# Mutating a nanobody against a lactose-specific EIIA protein

A methionine, with its flexible nonpolar side chain, sat among histidines and branched hydrophobic residues on a helical face of the target, the PTS system lactose-specific EIIA component from Erysipelotrichaceae. Facing it was a 119-residue nanobody.

Target sequence: MLAFSMIAYSGEAADYYMQALHARNENNNSKIEELLKKGDESLHKAHTQQMDLIVKEANADDVPYSLVMVHAQDHLMNAIIIKNLVVELLHVYEYVDKTNHHD

Starting nanobody: QVQLQESGGGLVQAGGSLRLSCAASGITDNNIVMAWYRQTPGKQRERIAIINFYGFADYVDSVKGRFTISRDDAKNTMYLQMNSLIPEDTAVYYCNLIALYRGRLGNFWGRGTQVTVSS

Predicted complex (target, then binder):
């Protein structure tokens, strides 16, 4: 079903973002950038599918909100939140590094 | 009653730019998706740009990198910035709003605005 691929792309994005956070421990900035980009690519696919499904639903009279769509949107929102938290945590790690070097 | 009004169309030289605006009048509960379509005579209306509530945008390949959709929910308005225009972009451009309206999913369309790109 189309909602299942939206769930899959959202999970893939979340996984890439978490890998980027873990790559911080290796101090590999190019790896972090690569993984964030891959996360963004997967998140793009999930957004595109969500928008296409909404357009299809809007073109069908008498179609209420789908519970399957709500579930798939929960996964998309989770991936968006994970992205935002990973970005902020990377900033916190940068701050911690500066603080440790000021000892 | 929800009405959409496009503006900013017209005649422009190839390589030039235009900015289309689409203002929604009336009250919707939640604007979910906004999109721009275009149509040339004898062809089906084509969705060229779409943006969701989170501000994420997608485009057809023929306009990717040249066109930018954006939305301003506070003004109930969306925009299409069109750069590096070519004669093949000549079309009637329509705005589309998908929103919650009075407890159901509404699908609203503008009247269209002509964009003509001369070589």
């Amino acid at each position: 079903m189309l909602a299942f691929s939206m769930i899959a792309y959202s999970g893939e994005a979340a996984d890439y973002y978490m890998q980027a956070l873990h790559a911080r421990n290796e101090n590999n900035n190019s790896k972090i950038e690569e993984l964030l980009k891959k996360g963004d690519e997967s998140l793009h696919k999930a957004h595109t599918q969500q928008m296409d499904l909404i357009v299809k639903e809007a073109n069908a009279d008498d179609v209420p909100y789908s519970l399957v769509m709500v579930h798939a949107q929960d996964h998309l929102m989770n991936a968006i939140i994970i992205k935002n938290l990973v970005v902020e945590l990377l900033h916190v790690y940068e701050y911690v590094d500066k603080t440790n070097h000021h000892d | 009653q929800v009405q959409l009004q496009e503006s900013g169309g017209g005649l422009v030289q190839a390589g030039g730019s235009l900015r289309l605006s689409c203002a929604a009048s009336g009250i919707t509960d939640n604007n979910i998706v906004m999109a721009w379509y275009r149509q040339t005579p004898g062809k089906q209306r084509e969705r060229i740009a779409i943006i969701n509530f989170y501000g994420f945008a997608d485009y057809v390949d023929s306009v990717k990198g040249r066109f930018t959709i954006s939305r301003d929910d506070a003004k109930n308005t969306m925009y299409l910035q069109m750069n590096s225009l070519i004669p093949e972009d000549t079309a009637v451009y329509y705005c589309n709003l998908i929103a919650l309206y009075r407890g159901r999913l509404g699908n609203f369309w503008g009247r269209g605005t002509q964009v003509t790109v001369s070589s």

Every structure and binding outcome described here came from computation rather than experiment. Residues are numbered sequentially along each chain, not by an antibody scheme, and belong to the binder unless marked as the target's.

In the starting model, the nanobody's CDR2 loop covered target Met51, His44 and His47, while CDR1 met target Ile54 and CDR3 ran from there to target Asn59. Framework Arg47 formed a salt bridge with target Asp52. A script chose the mutations, and each variant was compared with its parent sequence, the best design up to that point. Only an improvement replaced the parent.

## 1. Ile50Asn, Ile51Val and Ile98Glu

In CDR2, Ile50 rested on target Met51 and Ile51 grazed it, while Ile98 in CDR3 lay against target Ile54, Val55 and Ala58. Together, these mutations greatly weakened the predicted interaction. The variant could not be placed reliably on the target, but putting an amide and a charge against nonpolar side chains was a likely cause.

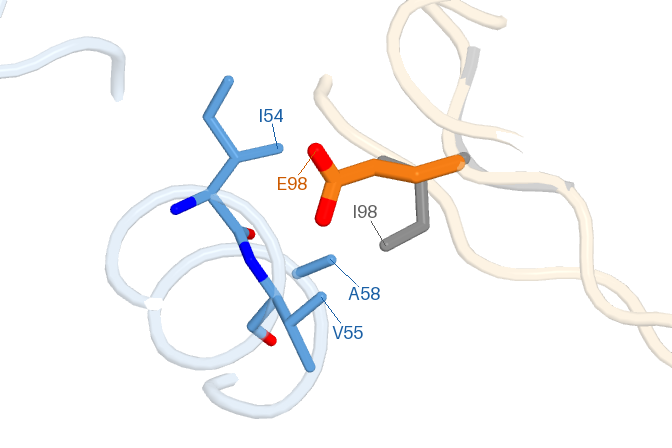
Ile98Glu near target Ile54, Val55 and Ala58, with the variant laid onto the parent's pose (old side chain gray, new one orange, target residues blue). Dashes in these pictures mark polar contacts in a single prediction; the text follows the consensus of the predictions, so the two can differ.

## 2. Asn30Ser, Ile32Asn and Leu105Ser

In CDR1, Asn30 had no lasting contact and Ile32 touched target Ile54. Leu105 in CDR3 leaned on target Glu57 and Ala58. The mutations yielded a binder predicted to be about equivalent to the parent. Positions 32 and 105 lost nearly all contact, but new packing by Tyr54, Phe56 and Leu100 may have compensated.

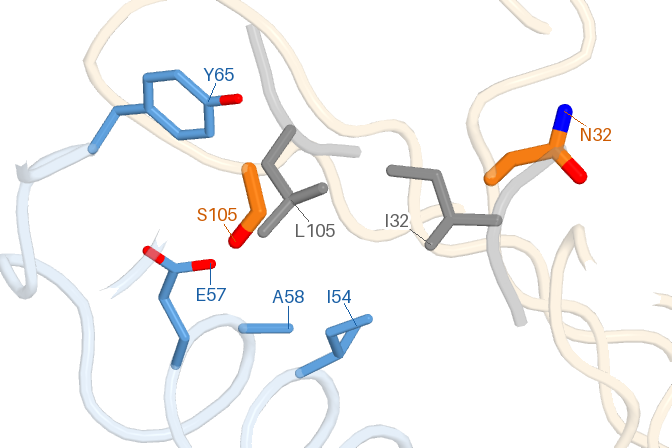
Leu105Ser and Ile32Asn with target Ile54, Glu57, Ala58 and Tyr65.

## 3. Tyr54Trp, Leu100Ile and Asn107Ser

Tyr54 in CDR2 nestled against target His47, Met77 and Ile80. In CDR3, Leu100 had no stable partner, while Asn107 touched target Ala58 and hydrogen-bonded to target Asn59. With the mutations introduced, predicted affinity held steady. The larger Trp54 ring also reached target Gln50 and Leu76, perhaps offsetting the hydrogen bond lost with Ser107.

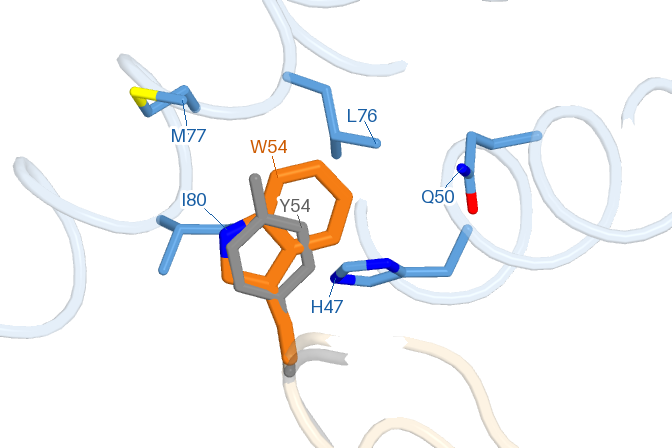
Tyr54Trp among target His47, Gln50, Leu76, Met77 and Ile80.

## 4. Asn52Leu, Ile98Phe and Leu100Met

Asn52 in CDR2 hydrogen-bonded to target His47 and Gln50 and touched target Met51. Ile98 occupied the nonpolar patch around target Val55, and Leu100 was unengaged. The modelled hold on the target became far looser, and no dependable pose emerged. Leucine cannot replace an amide's hydrogen bonds, and phenylalanine may have crowded the patch, so either could have contributed.

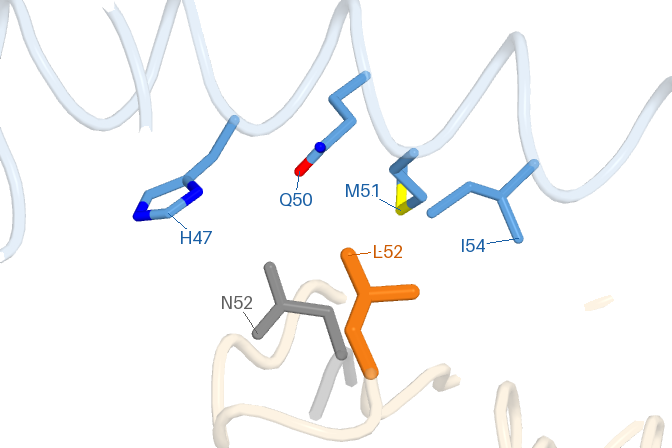
Asn52Leu with target His47, Gln50, Met51 and Ile54.

## 5. Leu100Ile

Leu100, still without a consistent target contact, was now mutated alone. The substitution left the predicted interaction essentially unchanged. Ile100 found no partner either, although Phe56 gained contact with target Met51. Exchanging similar side chains at an unengaged position probably disturbed little.

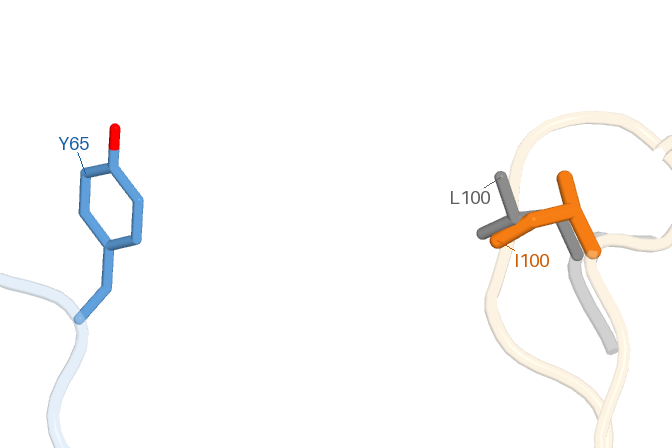
Leu100Ile with target Tyr65.

## 6. Tyr54Pro and Asp58Ile

Tyr54 lay against target His47, Met77 and Ile80, and Asp58, also in CDR2, hydrogen-bonded to target His44 and Thr48. This pair of mutations yielded a binder predicted to be looser. Ile58 settled against target Thr48 and Met51, but Pro54 kept none of the tyrosine's contacts. Losing the aromatic ring, or constraining the loop with proline, may have outweighed the new packing.

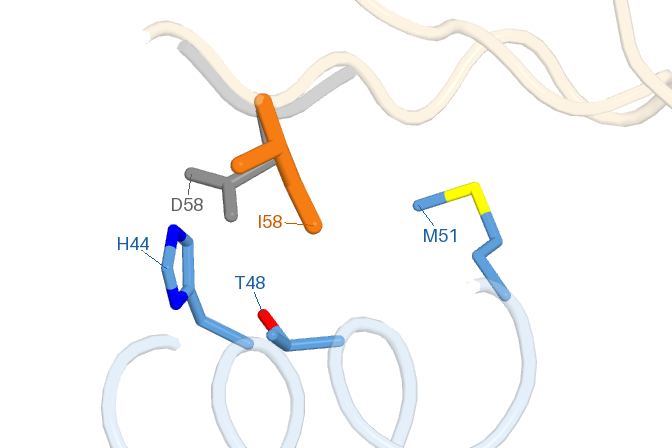
Asp58Ile with target His44, Thr48 and Met51.

## 7. Asn52Ser, Tyr54Phe and Asp58Asn

Asn52 bonded to target His47 and Gln50, Asp58 bonded to target His44 and Thr48, and Tyr54 reached target Met77 and Ile80. With all three replaced, predicted affinity fell. The pose was too uncertain to show why. Each mutation altered a polar group, so disrupted hydrogen bonding was one possibility.

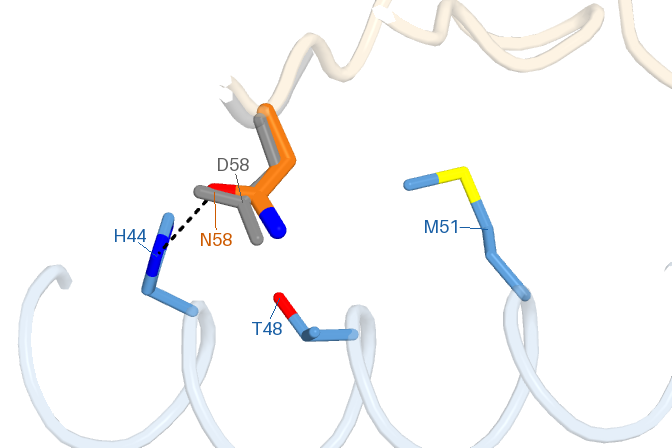
Asp58Asn with target His44, Thr48 and Met51.

## 8. Ile32Leu and Gly106Arg

Ile32 touched target Ile54, whereas Gly106 in CDR3 had no regular contact. The computed hold became far tighter, and this variant became the parent sequence.

Leu32 bridged target Ile54 and Tyr65. Tyr54 added contact with target Leu76 and a hydrogen bond to the backbone of target Gln73, and Phe56 reached target Met51, while Asp58 lost its hydrogen bonds. Leucine's shape may have fitted better, or Arg106, which had no steady partner, may have stiffened CDR3 by replacing glycine. Neither mutation was tested alone.

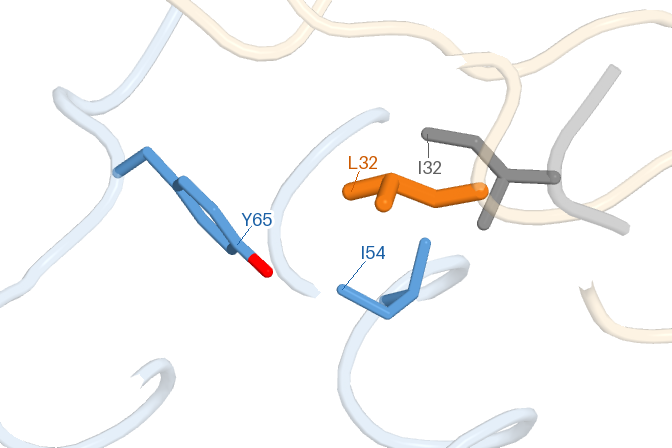
Ile32Leu with target Ile54 and Tyr65.

## 9. Tyr54Ser and Phe56Leu

Tyr54 now contacted target His47, Gln50, Gln73, Leu76, Met77 and Ile80, while its CDR2 neighbor Phe56 covered target His44, His47 and Met51. These mutations sharply weakened the modelled interaction. Ser54 only brushed target His47, and Leu56 lost target Met51. The smaller side chains probably left bare much of the surface that the rings had buried.

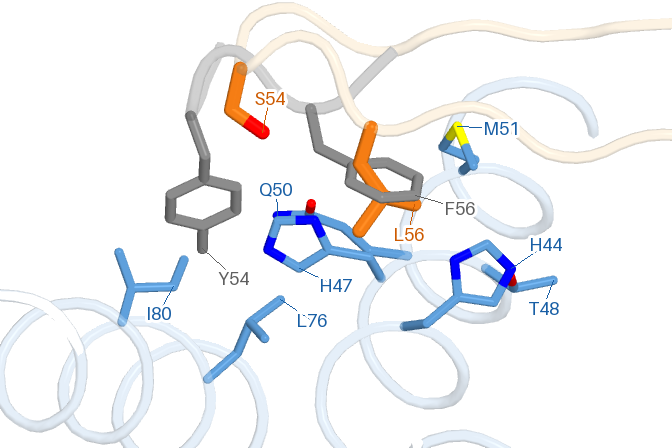
Tyr54Ser and Phe56Leu with target His44, His47, Met51, Leu76 and Ile80.

## 10. Phe56Tyr and Gly103Ala

Phe56 lay across target His44, His47 and Met51, and Gly103 in CDR3 skimmed target Pro64 and Tyr65. The mutations yielded a binder expected to roughly match the parent. Tyr56 kept the ring's contacts and added a hydrogen bond to target His44, while Ala103 grazed only target Tyr65. The new bond may have been worth little because it replaced bonds to water.

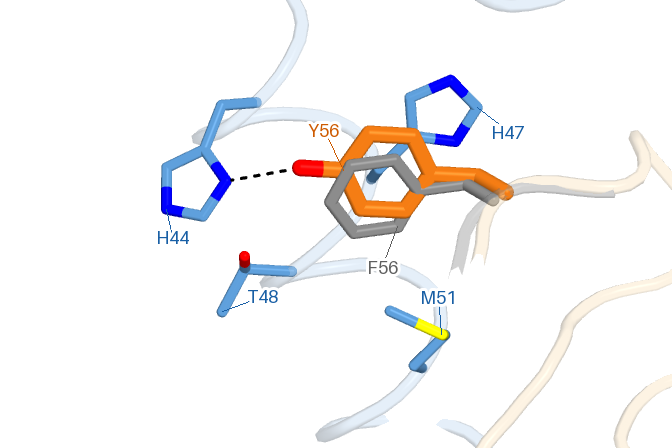
Phe56Tyr with target His44, His47, Thr48 and Met51.

## 11. Leu32Pro, Phe56Ile and Arg106Ala

Leu32 spanned target Ile54 and Tyr65, Phe56 covered target Met51 and both histidines, and Arg106 had no fixed partner. With these mutations in place, computed affinity dropped. Pro32 disengaged, Ile56 missed target Met51, and Asn52 and Tyr54 each lost a hydrogen bond. A new bond from the Ala57 backbone to target His44 apparently could not make up for this.

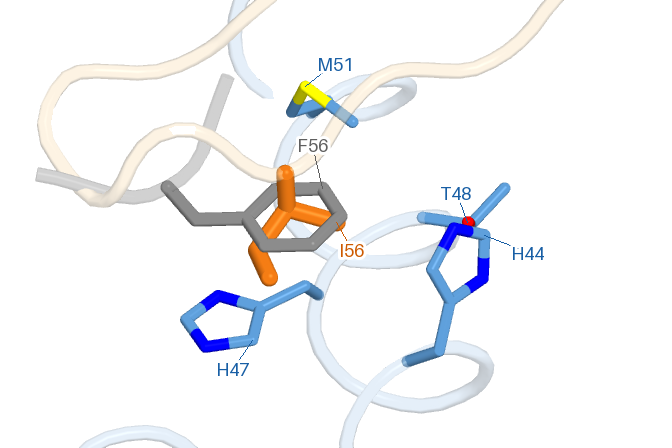
Phe56Ile with target His44, His47, Thr48 and Met51.

## 12. Phe56Asp and Asn107Leu

Phe56 rested on target His44, His47 and Met51, while Asn107 hydrogen-bonded to target Asn59 and the backbone of target Ala58. The predicted effect was a looser hold. Asp56 bonded to target His44 but lost target Met51, and Leu107 merely touched target Ala58. Trading a ring for a charge and an amide for a hydrocarbon plausibly mismatched both spots.

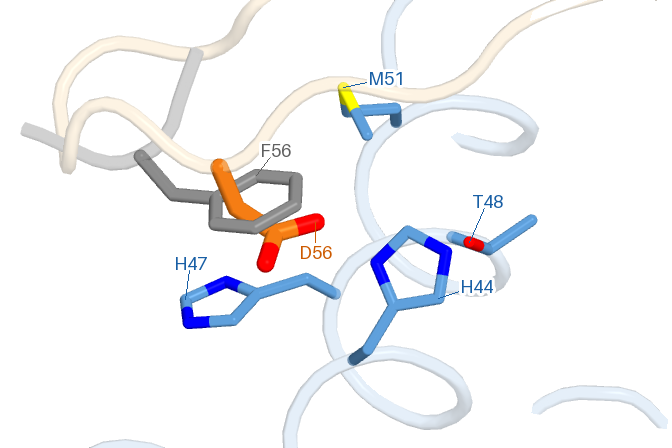
Phe56Asp with target His44, His47, Thr48 and Met51.

## 13. Phe53Gln

Phe53 in CDR2 leaned against target Gln73. This single mutation strengthened the predicted interaction and was carried into the parent sequence. Gln53 hydrogen-bonded to both target Gln50 and Gln73. Elsewhere, Arg104 gained contact with target Pro64, and Tyr54 lost its bond to the target backbone. An amide, which both donates and accepts hydrogen bonds, probably suited the two glutamines better than a nonpolar ring did.

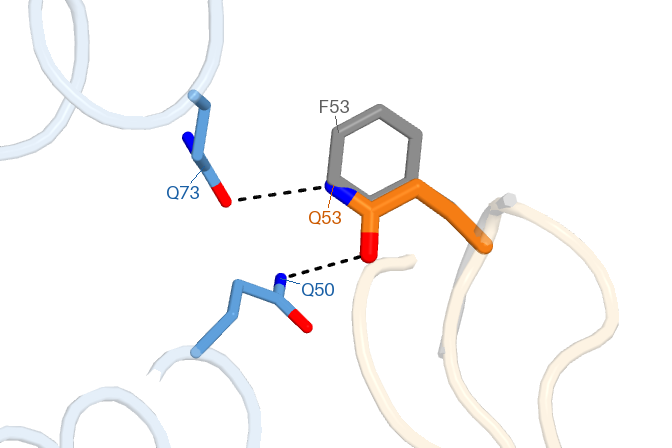
Phe53Gln with target Gln50 and Gln73.

## 14. Asn31Ile, Gln53Arg and Ala57Thr

Gln53 linked target Gln50 and Gln73, while Asn31 in CDR1 and Ala57 in CDR2 made no persistent contact. With the three mutations introduced, modelled affinity fell. Arg53 lost both hydrogen bonds and only grazed target Gln73, and the other two positions remained unengaged. The lost bonds were the likeliest cause, though indirect effects could not be excluded.

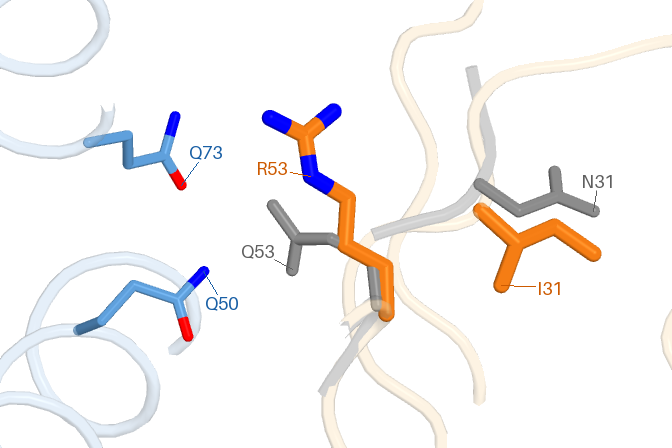
Gln53Arg and Asn31Ile with target Gln50 and Gln73.

## 15. Asn30Gly, Leu100Ile and Leu105Tyr

Asn30 had no steady partner, Leu100 by now touched target Tyr65, and Leu105 lay on target Glu57, Ala58 and Tyr65. The predicted hold was tighter, and all three mutations entered the parent sequence.

Tyr105 kept the leucine's contacts and added target Ile54, Val63 and Pro64. It also hydrogen-bonded to target Glu57 and, backbone to backbone, to target Val63. Leu32 lost target Tyr65. Because contacts at positions 30 and 100 were unchanged, the tyrosine's span from helix to loop was a plausible explanation, but it was not tested alone.

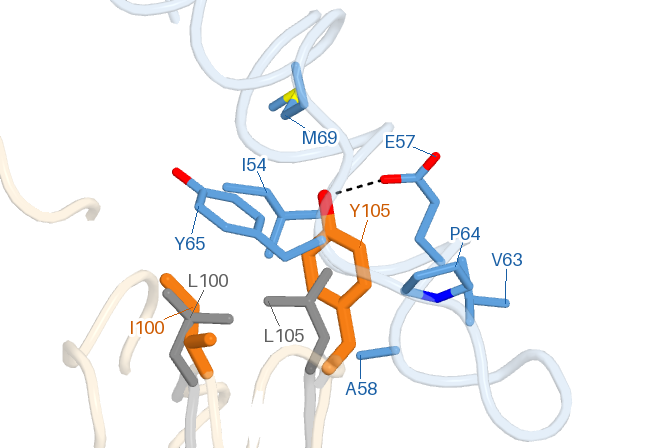
Leu105Tyr and Leu100Ile with target Ile54, Glu57, Ala58, Val63, Pro64 and Tyr65.

## 16. Tyr54Lys and Tyr105Val

Tyr54 sat against target His47, Leu76, Met77 and Ile80, while Tyr105 stretched from target Ile54 to the target loop around Pro64. Replacing both greatly weakened the computed interaction. Lys54 retained only target Met77 and Ile80. Val105 kept the backbone bond but lost the bond to target Glu57 and the packing against target Ile54, Val63 and Pro64. Neither replacement seemed able to supply a ring's broad surface.

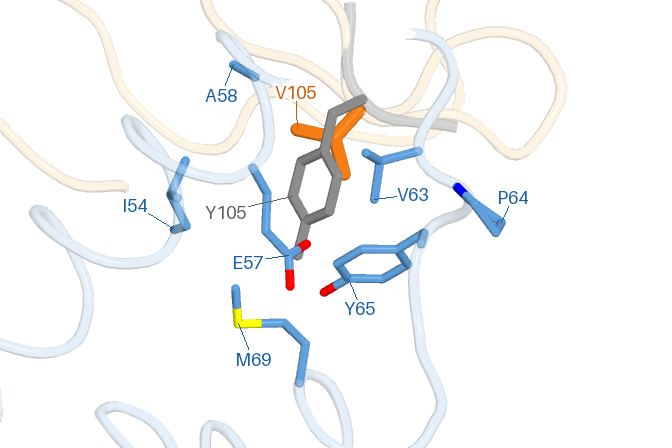
Tyr105Val with target Ile54, Glu57, Ala58, Val63, Pro64 and Tyr65.

## 17. Val33Ile and Asn52Leu

Val33 in CDR1 touched target Ile54, and Asn52 hydrogen-bonded to target His47 and Gln50. The mutations yielded a binder predicted to be far looser. Both new side chains touched target Met51, but Leu52 made no hydrogen bonds, and neighboring Gln53 lost both of its own. Extra nonpolar bulk probably broke up this polar network.

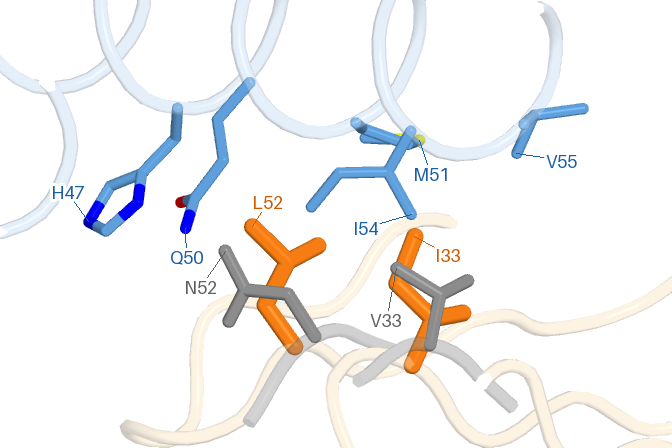
Asn52Leu and Val33Ile with target His47, Gln50, Met51, Ile54 and Val55.

## The resulting design

The best design was variant 15, which carried Asn30Gly, Ile32Leu, Phe53Gln, Leu100Ile, Leu105Tyr and Gly106Arg. Its predicted binding was far better than the starting nanobody's, and its interface was modelled with confidence.

Final sequence: QVQLQESGGGLVQAGGSLRLSCAASGITDGNLVMAWYRQTPGKQRERIAIINQYGFADYVDSVKGRFTISRDDAKNTMYLQMNSLIPEDTAVYYCNLIAIYRGRYRNFWGRGTQVTVSS

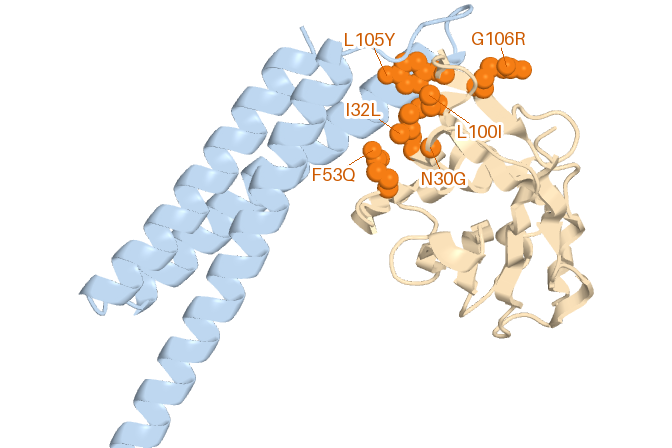
The final complex, with the target pale blue, the binder pale orange and side chains that differ from the start as orange spheres.

## What this target wanted

The predictions favored aliphatic side chains over the target's Met51, Ile54, Val55 and Ala58, supplied by Leu32, Val33, Ile50 and Ile98. Around these they favored aromatic rings: position 54 against target Leu76, Met77 and Ile80, position 56 over the target histidines, and Tyr105 between the target's helix and loop. Variants containing Trp54 or Tyr56 were tolerated.

Polar spots favored amides, with Asn52 and Gln53 engaging target His47, Gln50 and Gln73, and Asn107 engaging target Asn59. In the final model, CDR3 also held the target loop through a salt bridge from Arg104 to target Asp62 and a backbone bond from Gly103 to target Tyr65.

The predictions argued against nonaromatic residues at 54 and 56, proline at 32, valine in place of Tyr105, replacing the amides at 52 and 53, polarity at 50, and charge or bulk at 98. These cautions all came from combined mutations, and only Phe53Gln showed a predicted gain in isolation.